User: The target is an LPP20-like lipoprotein domain from Alphaproteobacteria.

Target sequence: MLSMMNGDRPATKDMAAVEAALDFTQAAQVEVPTITATGYAAVSAQPARSQTEKRLMAIRAARLSAYRDLTEQIHGMKISAQTTVIDAVVQNDSLRGQVKGVVRGARTVRINPMGSDTYEVVLEIDRDSIRRILSAARGA

Starting minibinder: SKLEKFEKRLKKAIKELKKAIKEEKKLEEKGNSSDEELEEALQEIIIDKILIALLKFKIEQLKNNQ

Predicted structure:
């Protein structure tokens, strides 16, 4: 499904965060905002016998939910003209591999129990991963 | 031409995104996919979406320079 929102002026919070991260990595002194995603899962919904196993499954399910949230946050992402360093990266045959590295570098920054039955997992793509993609453009 | 090369890559990336979405949906519908399989399928979707955005930026840049 590739249908997209027609919000071409005010970006959603998801798109604004991604665009800001990509726009500001060209400025050596500007701190790049991170992209975060959040997922939730209920312990009681997990198909396991022991409570310990249910909790582990809930954390994993919440992590998957966070990855789904991330797919929605970056849907239709726009990159501004201020990201000229990306030009060299795009010409490189390893572009997909570099993007894959950024995505695989997403880290779990929080695992929070919420009440007695829910876990929250927060994922983040950090500034160093985005900076590595843009730094590779200088080597091309 | 350079523009034609990037447009071809964009078409391929969009095709791969559609395939990745279909694969992720298929894994969820099975109900017995491992957490690793589901995570990798979601990662492929994310990778393709980012790649599409980068390629669209480059194509637009090339069009504006013509």
């Amino acid at each position: 499904m590739l249908s997209m929102m027609n919000g071409d002026r005010p970006a959603t919070k998801d798109m604004a965060a991604v665009e800001a991260a990509l726009d500001f990595t060209q400025a050596a002194q500007v701190e790049v905002p991170t992209i975060t995603a959040t997922g939730y899962a209920a312990v009681s919904a997990q198909p396991a016998r022991s409570q310990t196993e249910k909790r582990l499954m809930a954390i994993r399910a919440a992590r998957l939910s966070a990855y789904r949230d991330l797919t929605e946050q970056i849907h239709g992402m726009k990159i501004s003209a201020q990201t000229t360093v990306i030009d060299a990266v795009v010409q490189n045959d390893s572009l997909r591999g570099q993007v894959k590295g950024v995505v695989r570098g997403a880290r779990t920054v929080r695992i929070n129990p919420m009440g007695s039955d829910t876990y929250e997992v927060v994922l983040e793509i950090d500034r160093d991963s985005i900076r590595r993609i843009l730094s590779a453009a200088r080597g091309a | 031409s350079k523009l034609e090369k990037f447009e071809k890559r964009l078409k391929k990336a969009i095709k791969e995104l559609k395939k990745a979405i279909k694969e992720e949906k298929k894994l969820e519908e099975k109900g017995n996919s491992s957490d690793e399989e589901l995570e990798e399928a979601l990662q492929e979707i994310i990778i393709d979406k980012i790649l599409i955005a980068l390629l669209k930026f480059k194509i637009e840049q090339l069009k504006n320079n013509q």

Reply: All structures and effects here are computed by comparing predicted interfaces, not measured.

User: What happens with Leu17→Tyr, Asp35→Trp and Leu38→Trp in the binder? Leu17 has no steady contact, Asp35 forms a salt bridge with the target's Arg60, and Leu38 rests on its Leu64.

Reply: The mutant is predicted to diminish binding, so the starting design remains the parent. No reliable pose emerges. Two tryptophans may crowd this end of the second helix, but none of the changes can be blamed individually.

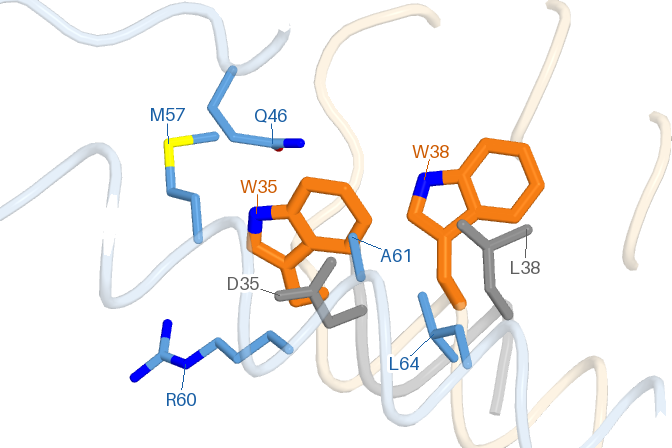
Asp35→Trp and Leu38→Trp near the target's Arg60 and Leu64, with old side chains gray, new ones orange and target residues blue. Throughout, dashed lines are the polar contacts of just the one model drawn; the discussion ignores those that don't recur across predictions.

User: And Ile50→Phe with Phe57→Ala? Ile50 touches the target's Ile74, Met77 and Val99, and Phe57 its Ile79 and Ala81.

Reply: The predicted effect is strongly positive, and this becomes the parent. Phe50 meets the target's Met77, Ile79 and Val99, Ala57 keeps Ile79, and the binder's Gln61 gains Ala81. The ring may fill a hydrophobic hollow while the alanine lets the helix settle closer, though the credit is shared.

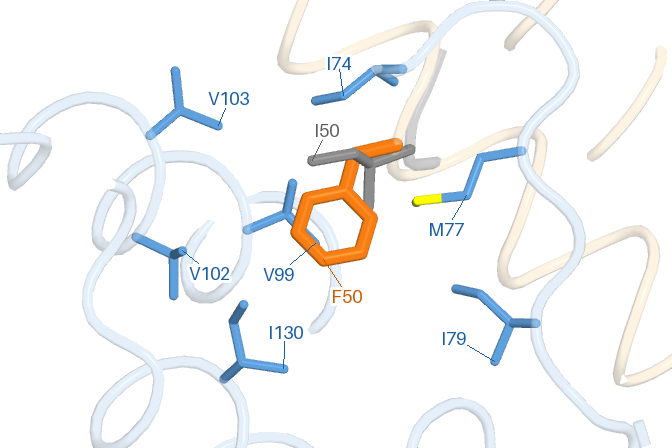
Ile50→Phe among the target's Ile74, Met77, Ile79 and Val99.

User: What about Asp35→Ser and Gln43→Tyr? Asp35 pairs with the target's Arg60 and touches Leu64. Gln43 hydrogen-bonds to the target's Tyr67 and contacts Val103.

Reply: This one falls far behind in the prediction. Ser35 only grazes Arg60. Tyr43 reaches the target's Thr71, Lys100 and His75, hydrogen-bonding to the last, but binder residues 43, 46 and 47 all lose Val103. The large ring may disturb the central packing.

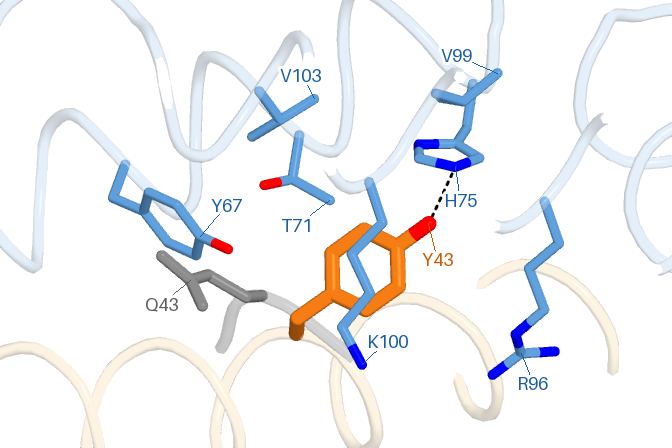
Gln43→Tyr near the target's Tyr67, His75, Lys100 and Val103.

User: How do Phe50→Met and Ala53→Ile fare? Both old residues touch the target's Met77 and Ile79, and Phe50 also touches Val99.

Reply: They underperform in silico. Met50 lies against the target's Ile74 and Val99, and Ile53 against Ile74 and Met77. Binder positions 50, 53, 54 and 57 all lose the target's Ile79, suggesting a poorer fit to that loop.

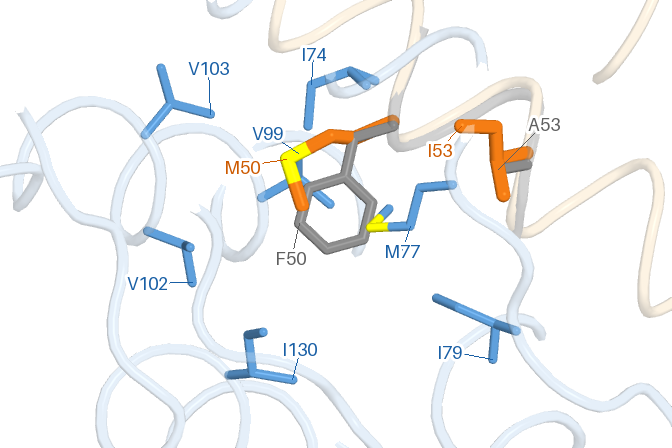
Phe50→Met and Ala53→Ile beside the target's Ile74, Met77 and Ile79.

User: Suppose Phe50→Ile comes with Leu54→Ile. Phe50 sits against the target's Met77, Ile79 and Val99, and Leu54 against Ile79.

Reply: That is predicted to be neutral, and the parent stays. Ile50 regains its original partners, while Ile54 touches the target's Ile79 and Leu95. A ring at 50 thus seems dispensable here, which hints that Ala57 contributed to the earlier gain.

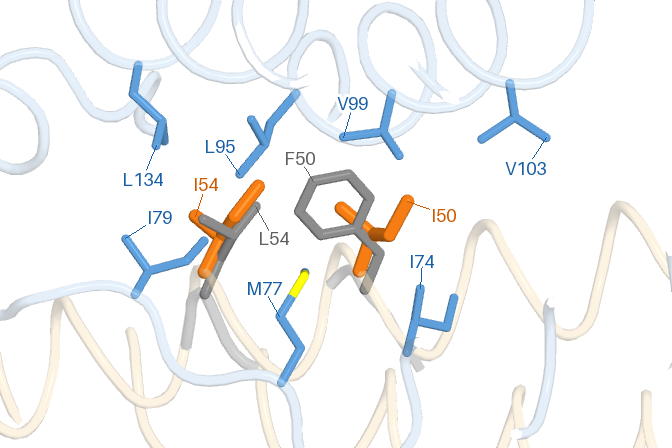
Phe50→Ile and Leu54→Ile near the target's Ile74, Ile79, Leu95 and Val99.

User: What of Ile21→Gln and Ala53→Val? Ile21, in the first helix, has no lasting contact, while Ala53 touches the target's Met77 and Ile79.

Reply: The pair is predicted to boost binding and is carried forward. Gln21 stays off the target, and Val53 keeps both partners, perhaps filling the space more snugly. The binder's Lys49 trades the target's His75 for a salt bridge with Glu72. Either change could be responsible.

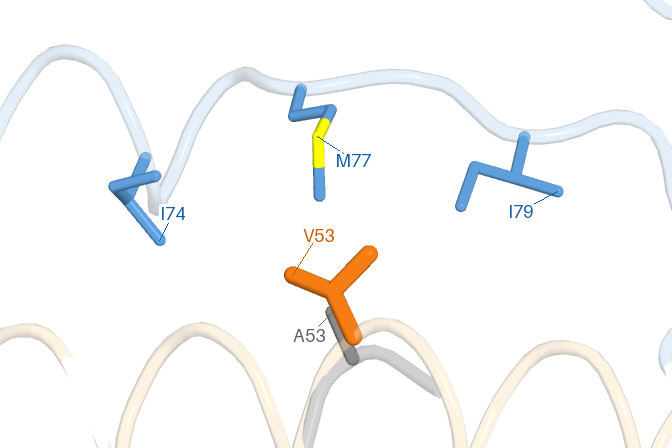
Ala53→Val beside the target's Ile74, Met77 and Ile79.

User: Now take Lys2→His, Ile47→Tyr and Asp48→Glu. Lys2 pairs with the target's Asp87, Ile47 lies on its Arg96, Lys100 and Val103, and Asp48 pairs with Arg96.

Reply: The predicted effect is strongly negative. His2 loses the salt bridge, while Glu48 keeps its own. Tyr47 hydrogen-bonds to Arg96 but leaves Val103, and the binder's Phe50 loses the target's Ile74. Tyrosine may be too bulky to seat against this target helix.

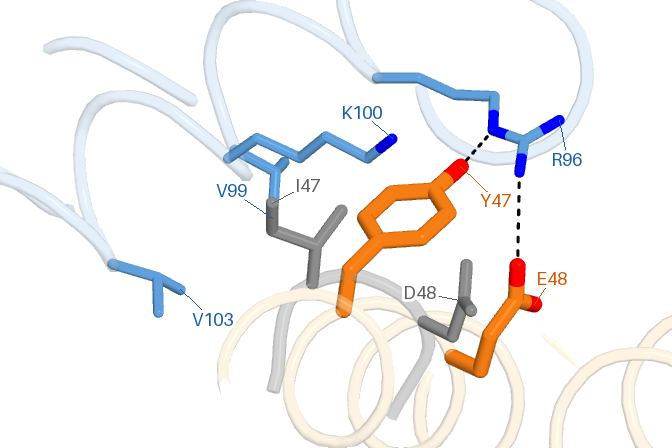
Ile47→Tyr and Asp48→Glu facing the target's Arg96, Val99, Lys100 and Val103.

User: And Glu24→Ile, Ile45→Leu and Glu60→Gln? Glu24 brushes the target's Arg68, Ile45 touches its Thr71, and Glu60 its Ala81.

Reply: This mutant underperforms badly in silico. All three keep their partners, so their own contacts don't explain it. Nearby, the binder's Ile46 loses the target's Ile74, and Lys49 loses a hydrogen bond to the backbone of the target's Thr71. Removing two acids may also weaken attraction to this arginine-rich surface.

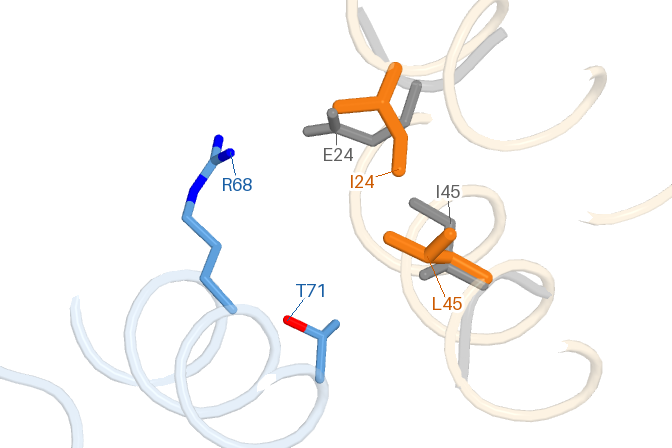
Ile45→Leu and Glu24→Ile near the target's Thr71 and Arg68.

User: Consider Gln43→Ile, Ile47→Thr and Asp48→Asn. Gln43 hydrogen-bonds to the target's Tyr67, Ile47 contacts its Arg96, Lys100 and Val103, and Asp48 forms a salt bridge with Arg96.

Reply: Together they are predicted to be deleterious. Ile43 spreads over the target's Tyr67, Lys100, Val103 and Arg104 without the hydrogen bond, and Thr47 gives up Val103. Asn48 only hydrogen-bonds to Arg96, and losing that charge pair is one plausible cost.

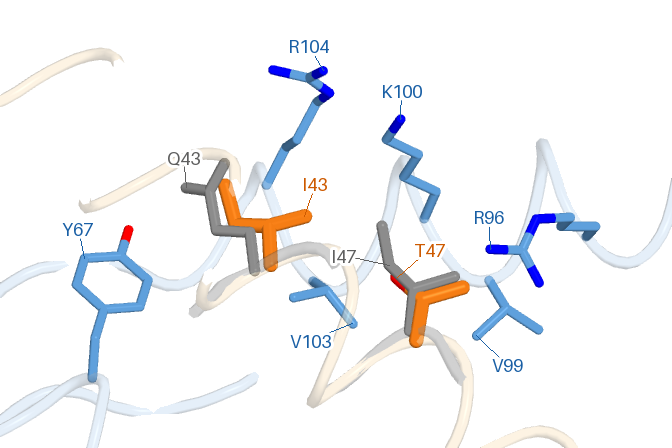
Gln43→Ile and Ile47→Thr near the target's Tyr67, Arg96, Lys100 and Val103.

User: What about Ile46→Ala, Ile47→Thr and Gln61→Lys? Ile46 nestles among the target's Tyr67, Leu70, Thr71, Ile74 and Val103. Ile47 touches Arg96, Lys100 and Val103, and Gln61 skims the target around Ala81 to Ile86.

Reply: The mutant comes out ahead in the prediction and becomes the parent. Ala46 retains only Val103, and Thr47 touches the target's Arg96, Val99 and Lys100. New salt bridges join Lys61 to the target's Asp87 and the binder's Glu44 to Lys100. Smaller central residues may let the helix sit closer, though the added charge could matter as much.

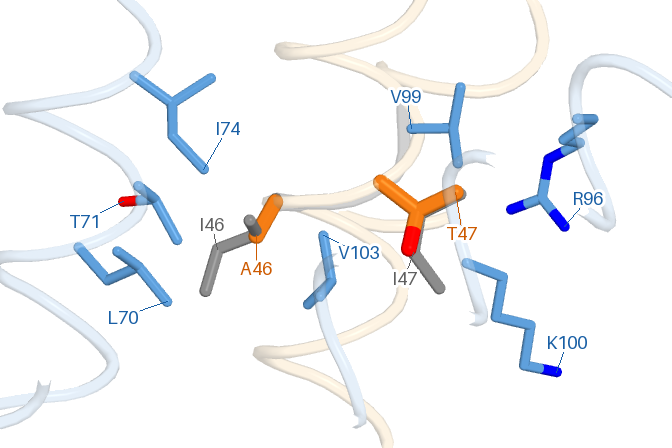
Ile46→Ala and Ile47→Thr between the target's Thr71, Ile74, Val99 and Val103.

User: How about Glu24→Asp and Glu39→Asp? Glu24 grazes the target's Arg68, while Glu39 pairs with its Arg63 and hydrogen-bonds to Tyr67.

Reply: Binding is predicted to diminish. Asp39 keeps Arg63 but loses Tyr67, probably because it is too short to reach both. Asp24 pairs with the target's Arg60, while the binder's Asp35 loses that salt bridge.

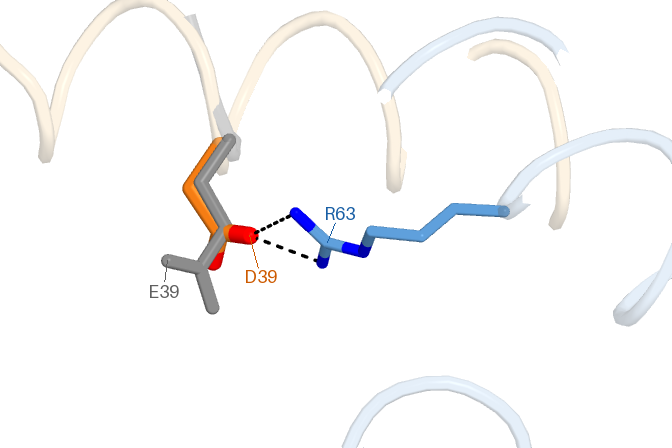
Glu39→Asp by the target's Arg63, with the old binder laid onto the new pose.

User: And Arg9→Lys with Ala46→Tyr? Arg9 lies at the fringe of the target's Val90 and Asn92, and Ala46 touches its Val103.

Reply: That is predicted to be highly deleterious, and no trustworthy pose is found. Position 46 faces a groove between two target helices that accommodated isoleucine and alanine. A tyrosine probably overfills it, making it a likelier cause than the mild change at 9.

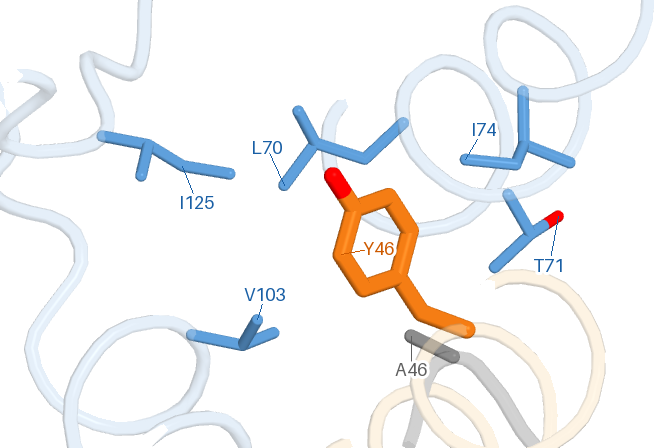
Ala46→Tyr near the target's Leu70, Thr71, Ile74 and Val103.

User: What do Lys2→Glu and Leu55→Phe do? Neither old residue has a steady contact in this parent.

Reply: The predicted effect is negligible, so neither is kept. Glu2 brushes the target's Gln91, and Phe55 settles on its Val90 and Leu95. Extra hydrophobic contact at this edge apparently adds little.

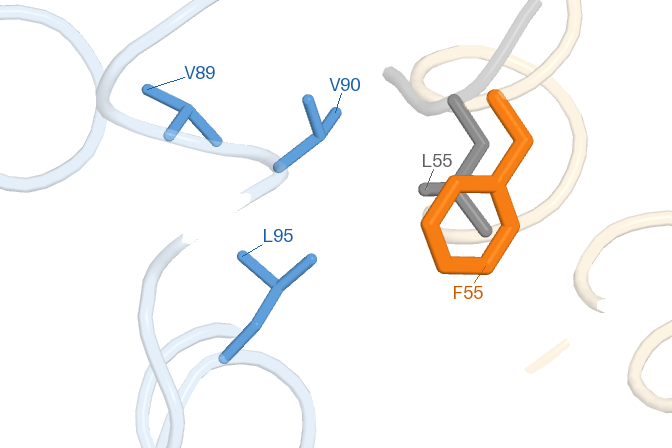
Leu55→Phe beside the target's Val89, Val90 and Leu95.

User: What if Lys2→Glu accompanies Asp35→Tyr? Lys2 is off the target, and Asp35 forms a salt bridge with the target's Arg60.

Reply: It runs level with the parent in silico, and the parent stands. Glu2 makes no steady contact, and Tyr35 lies on the target's Arg60, Ala61 and Leu64. Packing may compensate for the missing charge pair, so position 35 can tolerate a ring.

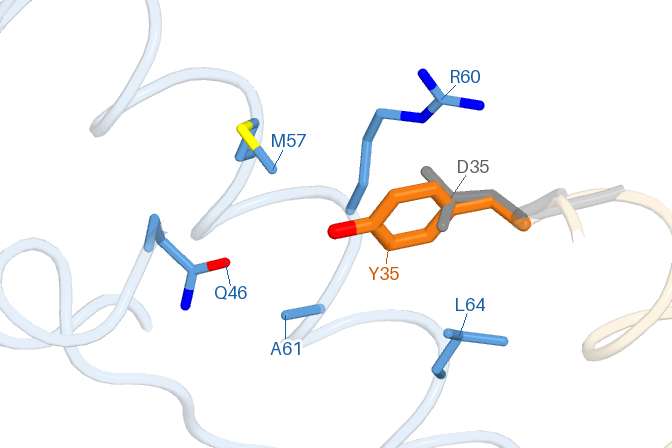
Asp35→Tyr near the target's Arg60, Ala61 and Leu64.

User: And Glu28→Asp with Leu51→Met? Glu28 pairs with the target's Arg68, and Leu51 rests on its Leu95 and Arg96.

Reply: These are predicted to be neutral and are left out. Asp28 preserves the salt bridge, and Met51 keeps both partners while adding the target's Val99. Each seems to do the old residue's job.

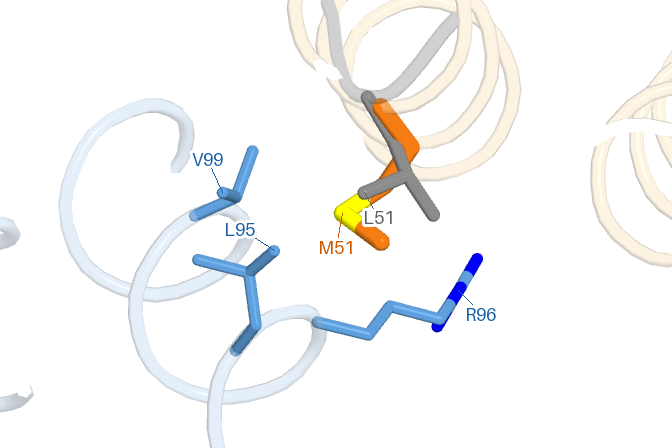
Leu51→Met against the target's Leu95, Arg96 and Val99.

User: How about Arg9→Lys and Lys49→Glu? Arg9 skims the target's Val90 and Asn92. Lys49 touches its Thr71 and His75 and pairs with Glu72.

Reply: Predicted binding hardly moves, and the parent is retained. The pose shifts, however: Lys9 meets the target's Leu95, Glu49 pairs with its Arg68, and the binder's Glu28 switches from Arg68 to Arg60. The target's many arginines seem to offer interchangeable partners. Tolerance of Lys9 here also points to Tyr46 as the earlier problem.

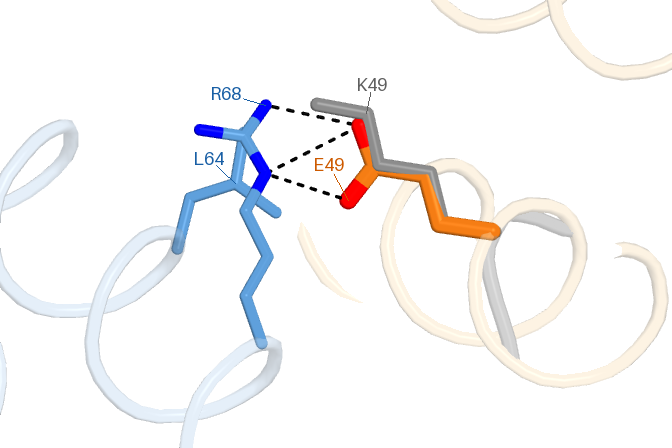
Lys49→Glu near the target's Leu64 and Arg68, with the old binder laid onto the new pose.

User: What about Lys58→Leu and Glu60→Asp? Lys58 lies on the target's Ile86 and Val90, and Glu60 on its Ala81.

Reply: The prediction puts this mutant on a par with the parent, which stays. Leu58 moves to the target's Val89, and Asp60 has no steady partner. The binder's first helix gains contacts, including Lys2 with the target's Asp87, while Glu39 loses its hydrogen bond to the target's Tyr67. Gains and losses may cancel.

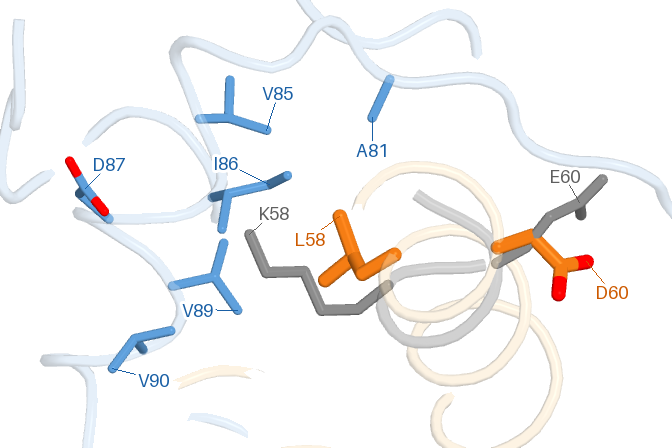
Lys58→Leu and Glu60→Asp near the target's Ala81, Ile86, Val89 and Val90.

User: And Glu24→Asp, Gln43→Ile and Lys58→Gln? Glu24 brushes the target's Arg68, Gln43 hydrogen-bonds to its Tyr67 and touches Val103, and Lys58 contacts Ile86 and Val90.

Reply: The predicted effect is neutral, so these are not adopted. Asp24 pairs with Arg68, Ile43 touches the target's Tyr67, Lys100 and Val103, and Gln58 hydrogen-bonds to the backbone of its Val85. The binder's Glu40 gains salt bridges to Lys100 and Arg104, while Lys61 loses the target's Asp87. With Asp24 and Ile43 tolerated here, suspicion for their earlier setbacks shifts toward Asp39 and Asn48.

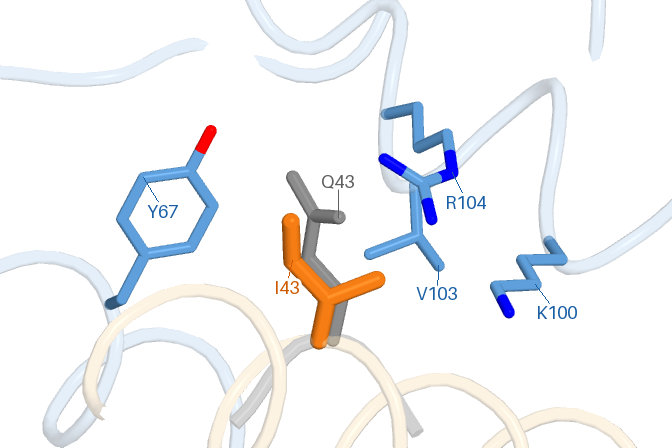
Gln43→Ile near the target's Tyr67, Lys100, Val103 and Arg104.

User: Which design is best overall, and what does this target want?

Reply: The best carries Ile21→Gln, Ile46→Ala, Ile47→Thr, Ile50→Phe, Ala53→Val, Phe57→Ala and Gln61→Lys. It far outperforms the start in silico, with a confidently modelled interface.

Its sequence is: SKLEKFEKRLKKAIKELKKAQKEEKKLEEKGNSSDEELEEALQEIATDKFLIVLLKAKIEKLKNNQ

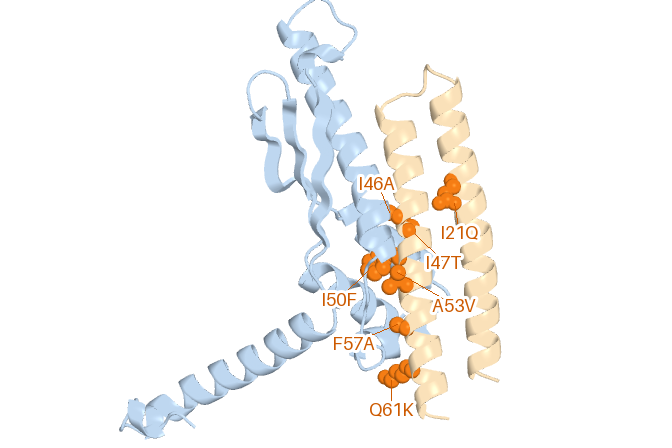
The final complex, with the target pale blue, the binder pale orange and side chains that differ from the start as orange spheres.

The predictions favor a close-lying second helix with a hydrophobic center. Binder position 50 suits phenylalanine or isoleucine against the target's Ile74, Met77 and Val99. Position 51 takes leucine or methionine beside the target's Leu95, valine at 53 meets Met77 and Ile79, and Leu38 and Leu42 cover the target's Leu64 and Tyr67. Small residues are favored at binder positions 46, 47 and 57, although each was changed only in combination.

Around that center, the predictions favor acids facing the target's basic residues: Glu39 for Arg63, with the reach to bond to Tyr67, and Glu44 and Asp48 for the Arg96 and Lys100 patch. Lysine at 61 can meet the target's Asp87. Binder positions 2, 9, 35, 55 and 58 look more forgiving.

The designs that fare worse in the predictions argue against tyrosine at 43, 46 or 47, paired tryptophans at 35 and 38, and Met50 combined with Ile53. They also caution against shortening Glu39, neutralizing Asp48, or combining Leu45 with the loss of the acids at 24 and 60.